# Side-chain swaps in a minibinder against an XRE-family regulator

The target, a Paraburkholderia transcriptional regulator with an XRE-family helix-turn-helix domain (possibly one domain of the full protein): MSYGDVLKEIITKRRRELGLTQREFARRADLAHVTICALERGDMRDPKISTLRAIAGALDIDVLLLVMGRATAHEPAWPLRTSRSAIESLAEPYRSLLDGLVATFVRDCHRITDQDLR

The starting minibinder, 65 residues long: SPEEEEILEIIRYDILKIFKDDIDRKELTASQVVELGFIMKDEFLKNGSVDFEKTYEEFLEKLLQ

Backbone model:
Amino acid sequence: MSYGDVLKEIITKRRRELGLTQREFARRADLAHVTICALERGDMRDPKISTLRAIAGALDIDVLLLVMGRATAHEPAWPLRTSRSAIESLAEPYRSLLDGLVATFVRDCHRITDQDLR
Amino acid sequence: SPEEEEILEIIRYDILKIFKDDIDRKELTASQVVELGFIMKDEFLKNGSVDFEKTYEEFLEKLLQ
């Protein structure tokens, strides 16, 4: 399996988990839509590290995951007391339900914070 | 080997952190960072340590040739 195929699989999976379209992903990463299309075709042969950092930031993953092409021990700090593994082990449909609830809560908190600028 | 893979992961993490700004400014690619990681892993296995700054500078000099 080529490096381009590995990147494609990791990135497409993460984008879909986040519910992002290719256009939304491109906007978050500040990358051209054609670049995202090439990436998700497996055609990105040897990306710059700066491009991989932009991708990782948009997908909330560690750039080392993309460089290594696999999970690493150097994951970003997890912000919740509930472990990442406890959430990852949830059976469907509970994992998808939880994701929707978290997304709604975070969006609502950001809206409230923006309204209260004091 | 599993041990060598763990060493390589640590080294690549350190490369990406220590030289973040220079890597981005010089537009280094994934394959170049991967190669540098192997060079530094071999240095570690041979000498018990890695001189990150010196090895990075020597690597860059080779890229310009």

The target site combines hydrophobic helix residues (Ile49, Leu52, Val63, Leu64, Val67, Met68) with Tyr3, Ser50 and Arg53, plus loops carrying Asp46, Pro47, Lys48, Arg70 and His74. The binder meets it with its first helix, the following loop and the start of its second helix. All structures here are predicted, and every binding outcome is computed from their interfaces rather than measured.

## Round 1: Q32N

Q32N is predicted to be harmless, though no improvement. Neither glutamine nor the shorter asparagine makes lasting contact with the target from this spot in the binder's second helix. The starting design remains the current lead.

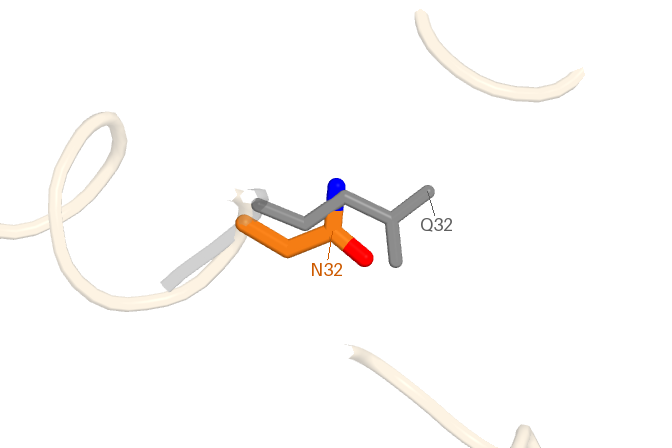
Q32N, with no target residue near enough to draw; close-ups show old side chains in gray, new ones in orange and target residues in blue. Here and below, any dashes link polar atoms that lie close in one sampled model; only those that persist from model to model count as bonds in the text.

## Round 2: A30N

With A30N, predicted binding is stronger. Ala30, in the second helix, touches the target's Tyr3 and makes backbone hydrogen bonds to Asp46 and Pro47. Asparagine gives up the Asp46 bond but adds hydrogen bonds to Tyr3 and the Val67 backbone, while reaching Ile49 and Leu52.

An amide can both donate and accept hydrogen bonds, which probably suits this partly hydrophobic niche with polar groups in its walls. Some first-helix contacts rearrange too. A30N joins the current lead.

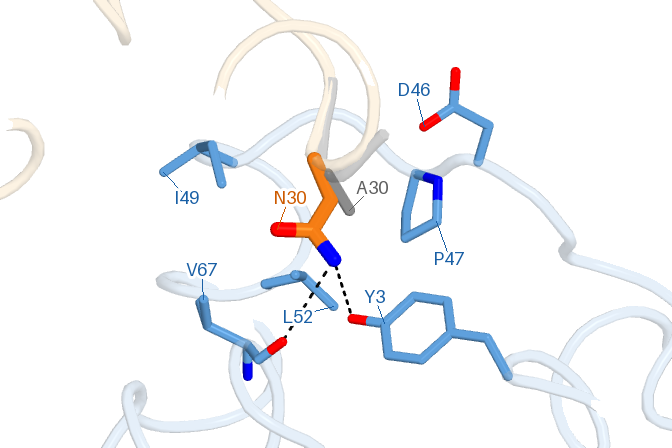
A30N among the target's Tyr3, Asp46, Pro47, Ile49, Leu52 and Val67.

## Round 3: I10Y

I10Y is predicted to be harmful. Both residues lean on the target's His74 from the first helix. Elsewhere, the binder's Arg12 loses its hydrogen bond to the Val67 backbone, and its Asn30 loses touch with Ile49. The bulkier ring may disturb how the binder sits, and the swap is dropped.

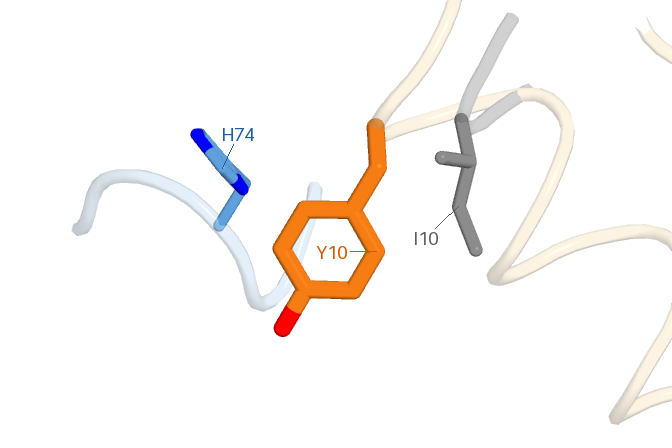
I10Y beside the target's His74.

## Round 4: R12W/D24V/E27F

R12W/D24V/E27F is predicted to destabilize the complex severely. In the current lead, Arg12 contacts the target's Val67 and Met68, while Asp24 and Glu27 form salt bridges with its Arg53 and Lys48. The variant has no reliably modelled placement. Losing both acids is a plausible cause, but this round cannot separate the swaps, and none is kept.

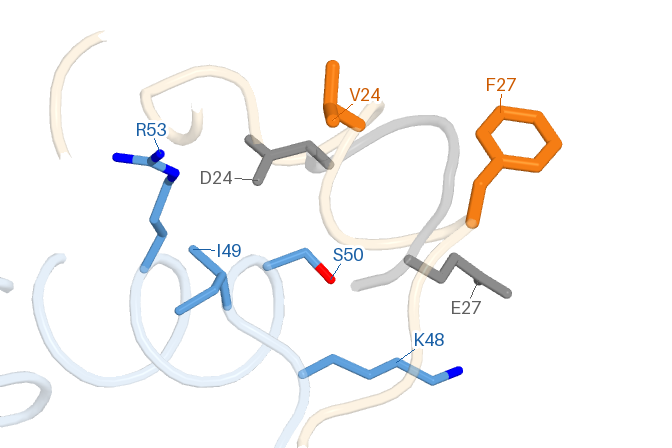
E27F and D24V overlaid on the earlier pose, near the target's Lys48, Ser50 and Arg53.

## Round 5: K20A

Predicted binding is weaker with K20A. Lys20, in the first helix, lies against the target's Arg53, which alanine only grazes. Although both long side chains are positive, lysine's hydrocarbon stem probably supplies useful packing. The binder's Tyr13 also loses contact with His74. Lysine stays.

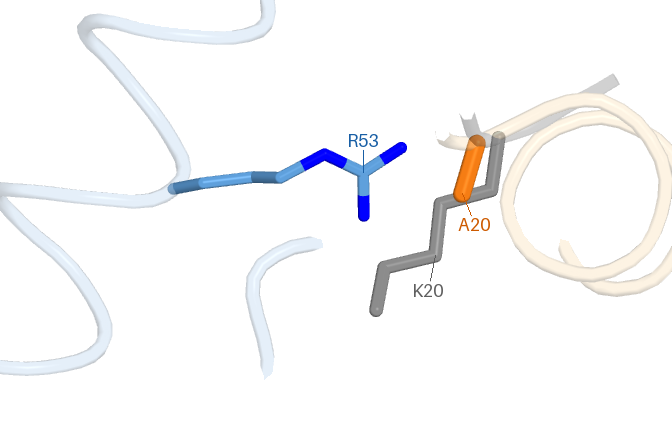
K20A next to the target's Arg53.

## Round 6: D24S/E27R/S31R

The combination D24S/E27R/S31R is predicted to be very harmful. It removes the acids paired with the target's Arg53 and Lys48, along with the serine hydroxyl bonded to Asp46. No trustworthy pose emerges. Adding positive charge near a basic patch may cause repulsion, though individual effects are unresolved. The current lead is unchanged.

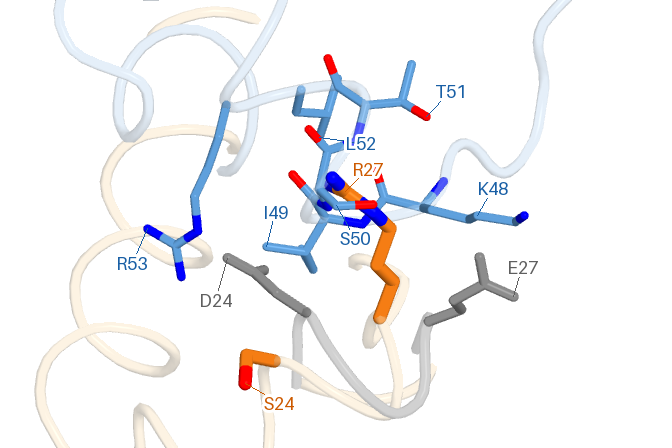
E27R and D24S superimposed on the earlier pose, around the target's Lys48, Ser50 and Arg53.

## Round 7: R12E/L16T/K20G

R12E/L16T/K20G makes predicted binding much weaker. These positions run along one face of the first helix, where they cover the target's Met68, Val67, Ile49 and Arg53. The variant cannot be placed with confidence. Lost packing could contribute, as could the poorer helix-forming tendencies of threonine and glycine. All three are discarded.

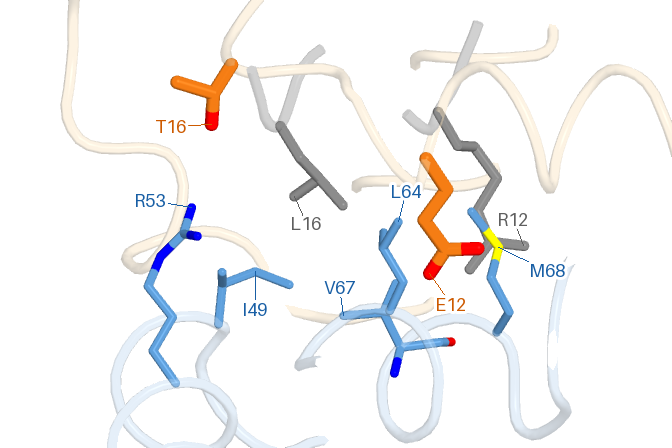
L16T and R12E mapped onto the earlier pose, with the target's Ile49, Arg53, Val67 and Met68.

## Round 8: D24S

On its own, D24S is predicted to destabilize the complex. Serine, in the first helix, still touches the target's Ser50, but the salt bridge to Arg53 becomes a neutral hydrogen bond. The binder's Asp21 picks up a salt bridge to Arg53, while its Leu16 loses contact with Ile49. The substitute pairing apparently does not make up the loss, so Asp24 is retained.

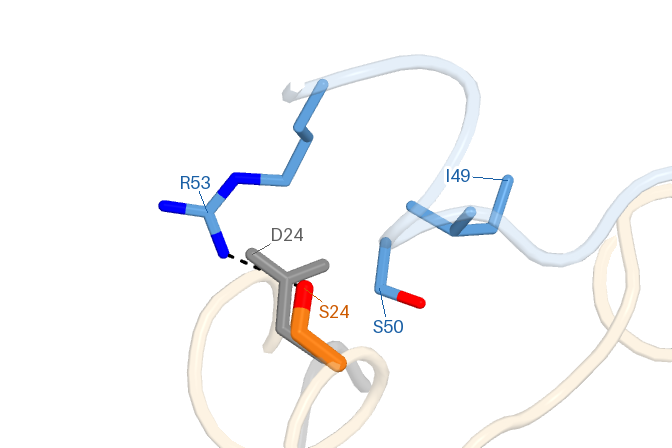
D24S near the target's Ile49, Ser50 and Arg53, with the old binder overlaid on the new pose.

## Round 9: E27Q

E27Q gives weaker predicted binding. Glutamine keeps this loop position against the target's Lys48 and hydrogen-bonds to it, but cannot form glutamate's salt bridge. The binder's Arg12 also loses its bond to the Val67 backbone. Because the two side chains have nearly the same shape, charge is the likely difference. Glu27 stays.

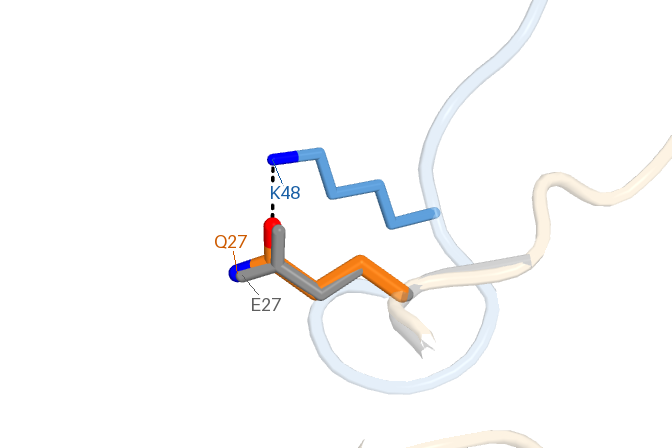
E27Q facing the target's Lys48.

## Round 10: S31K

The swap S31K is predicted to be harmful. Ser31, early in the second helix, bonds to the target's Asp46 through both backbone and side chain. Lysine keeps the backbone bond and rests against Asp46, but forms no salt bridge despite its opposite charge. A long side chain may fit poorly here, and it is not adopted.

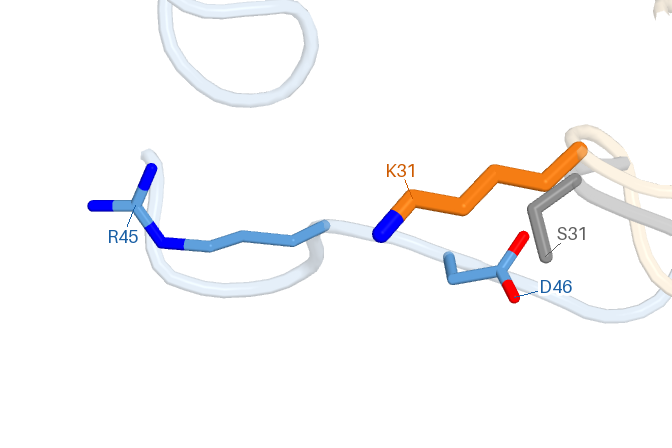
S31K by the target's Arg45 and Asp46.

## Round 11: E27F

Predicted binding is far weaker with E27F alone. The salt bridge and packing between Glu27 and the target's Lys48 give way to a model with no dependable pose. Unlike glutamine, phenylalanine offers lysine neither a charge nor a conventional hydrogen bond, which may explain the larger penalty. This swap could by itself account for round 4, and it is set aside.

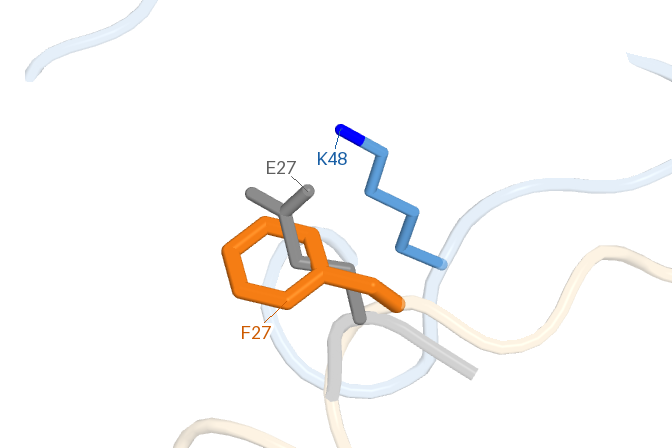
E27F laid over the earlier pose, beside the target's Lys48.

## Round 12: D24N

D24N is predicted to destabilize the complex greatly. Asparagine preserves aspartate's shape and its contact with the target's Ser50, but loses the link to Arg53. Serine at least kept a hydrogen bond there, which may be why it cost less. Both results point to the value of a negative charge, and the current lead keeps Asp24.

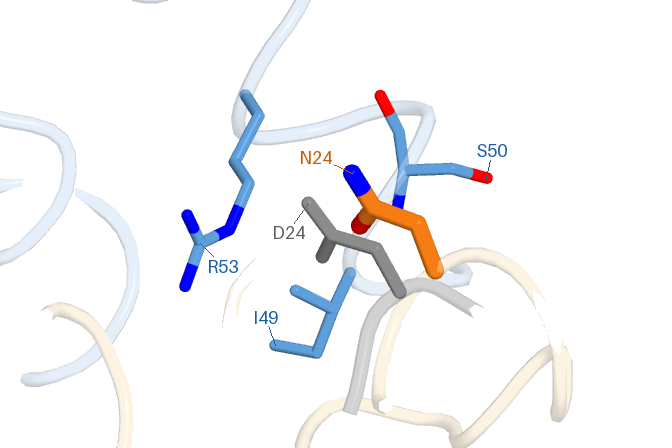
D24N with the target's Ile49, Ser50 and Arg53.

## Round 13: L16E/I23F/L28V

For L16E/I23F/L28V, predicted binding is much weaker. All three original residues meet the target's Ile49: Leu16 and Ile23 through packing, and Leu28 through a backbone hydrogen bond. The new arrangement is too uncertain to read contacts from. Burying a charge or crowding Ile49 could be responsible, but neither is tested separately. None carries forward.

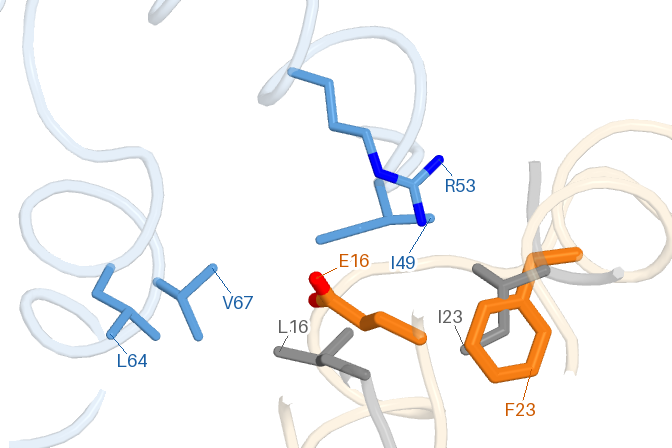
L16E and I23F near the target's Ile49, Arg53, Leu64 and Val67.

## Round 14: S31G

S31G is predicted to stabilize the complex. Glycine loses the side-chain hydrogen bond to the target's Asp46 but keeps the backbone one, and the binder's neighbouring Asn30 gains packing against Val67.

Lysine and glycine both remove the hydroxyl, yet their outcomes are opposite. That suggests size matters more here than the extra bond, with glycine perhaps letting the helix settle closer. S31G enters the current lead alongside A30N.

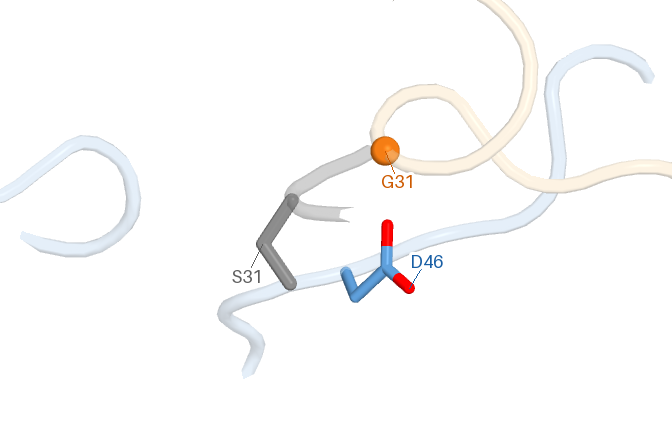
S31G next to the target's Asp46.

## Round 15: R12L/F52Y/L64F

R12L/F52Y/L64F is predicted to be helpful. Leu12 gives up arginine's hydrogen bond to the target's Val67 backbone but stays against Met68, a natural partner for a hydrophobic side chain. The binder's Glu9 also gains contact with Met68, and its Leu16 backbone bonds to Arg53.

Binder positions 52 and 64, in the third helix, make no persistent target contact before or after. Leu12 is the most visible change at the interface, but the gain belongs to the set, and all three join the current lead.

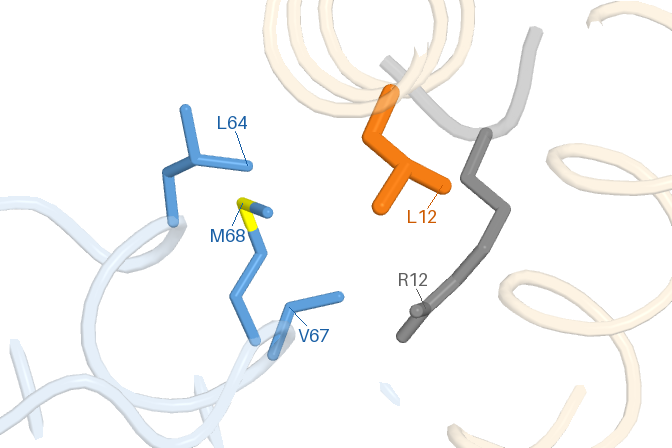
R12L beside the target's Leu64, Val67 and Met68.

## Round 16: K20R

K20R leaves predicted binding about the same. Arginine lies against the target's Arg53 as lysine does, with the same closeness of positive charges, although the binder's Leu16 loses its backbone bond to Arg53. Taken with K20A, this suggests that a long side chain is what counts. The current lead keeps lysine.

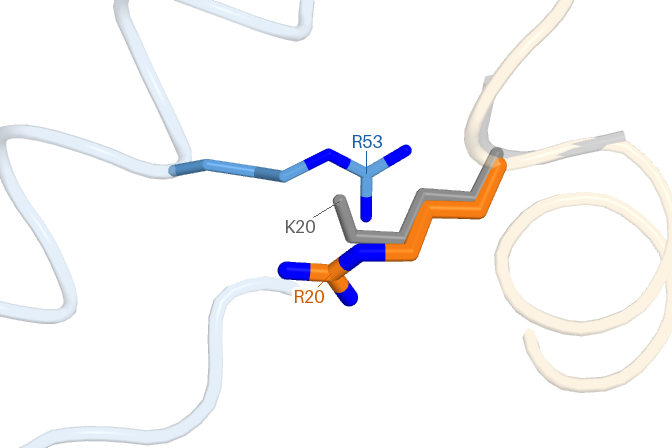
K20R alongside the target's Arg53.

## Round 17: L16Q

L16Q is predicted to be strongly harmful. Leu16 presses against the target's Ile49 and bonds to Arg53 through its backbone, whereas glutamine only brushes Ile49, Arg53, Val63 and Val67. A polar amide probably makes a poor substitute for leucine on this largely hydrophobic surface. Leu16 remains.

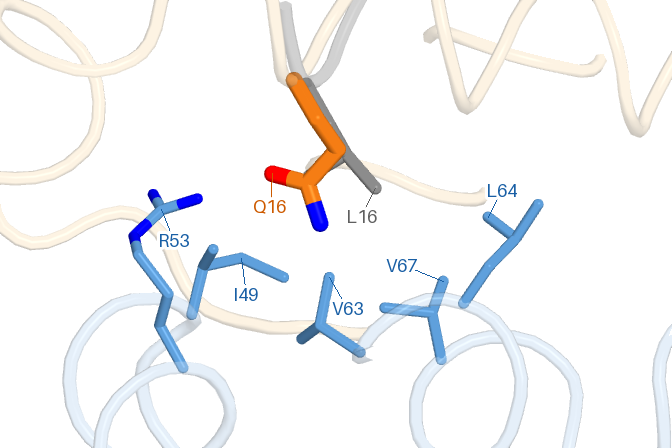
L16Q among the target's Ile49, Arg53, Val63, Leu64 and Val67.

## Round 18: L16P/I23T/D24N

With L16P/I23T/D24N, predicted binding drops sharply. Pro16 scarcely reaches the target's Arg53, and Thr23 and Asn24 hold no stable contacts, so their packing on Ile49 and Ser50 and the Arg53 salt bridge disappear. The binder shifts, bringing its Leu12 from Met68 to Ile49. Proline may distort the helix, but D24N was already very costly alone. The set is not kept.

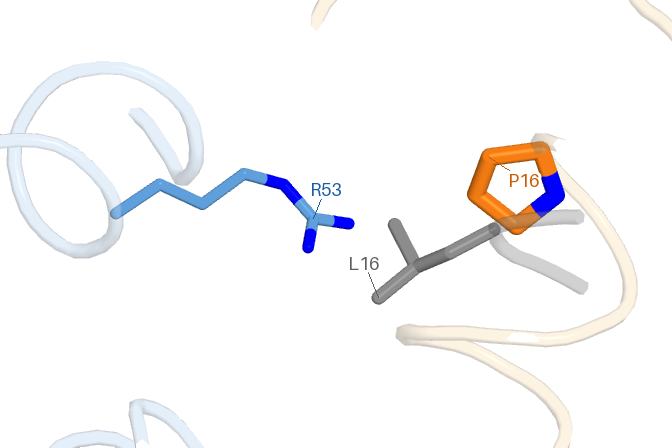
L16P near the target's Arg53, with the old binder superimposed on the new pose.

## The resulting design

The best design comes from round 15 and carries R12L/A30N/S31G/F52Y/L64F. Its interface is confidently modelled, and its predicted binding is much stronger than that of the starting design.

Its sequence: SPEEEEILEIILYDILKIFKDDIDRKELTNGQVVELGFIMKDEFLKNGSVDYEKTYEEFLEKLFQ

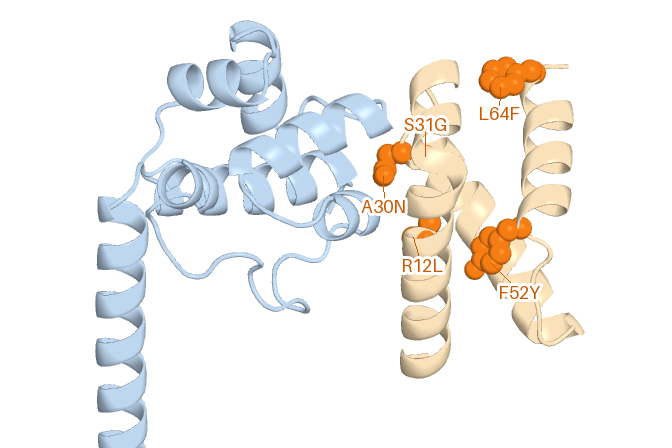
The final complex, with the target in pale blue, the binder in pale orange and side chains that differ from the start as orange spheres.

## What this target wants from a binder

The predictions favor hydrophobic cover for the target's Ile49, supplied by the binder's Leu16, Ile23 and Val33, with Leu16 the best tested. They also favor acids at binder positions 24 and 27, paired with the target's Arg53 and Lys48, and a long side chain at position 20.

At the start of the second helix, the preferred residues are asparagine at 30, bonding to the target's Tyr3 and Val67 backbone, and glycine at 31, beside Asp46. Leucine at 12 appears compatible with the target's Met68, though it was tested only in combination.

The models argue against neutralizing either acid, even with its matching amide. They also disfavor a polar residue at binder position 16, alanine at 20, lysine at 31 and tyrosine at 10.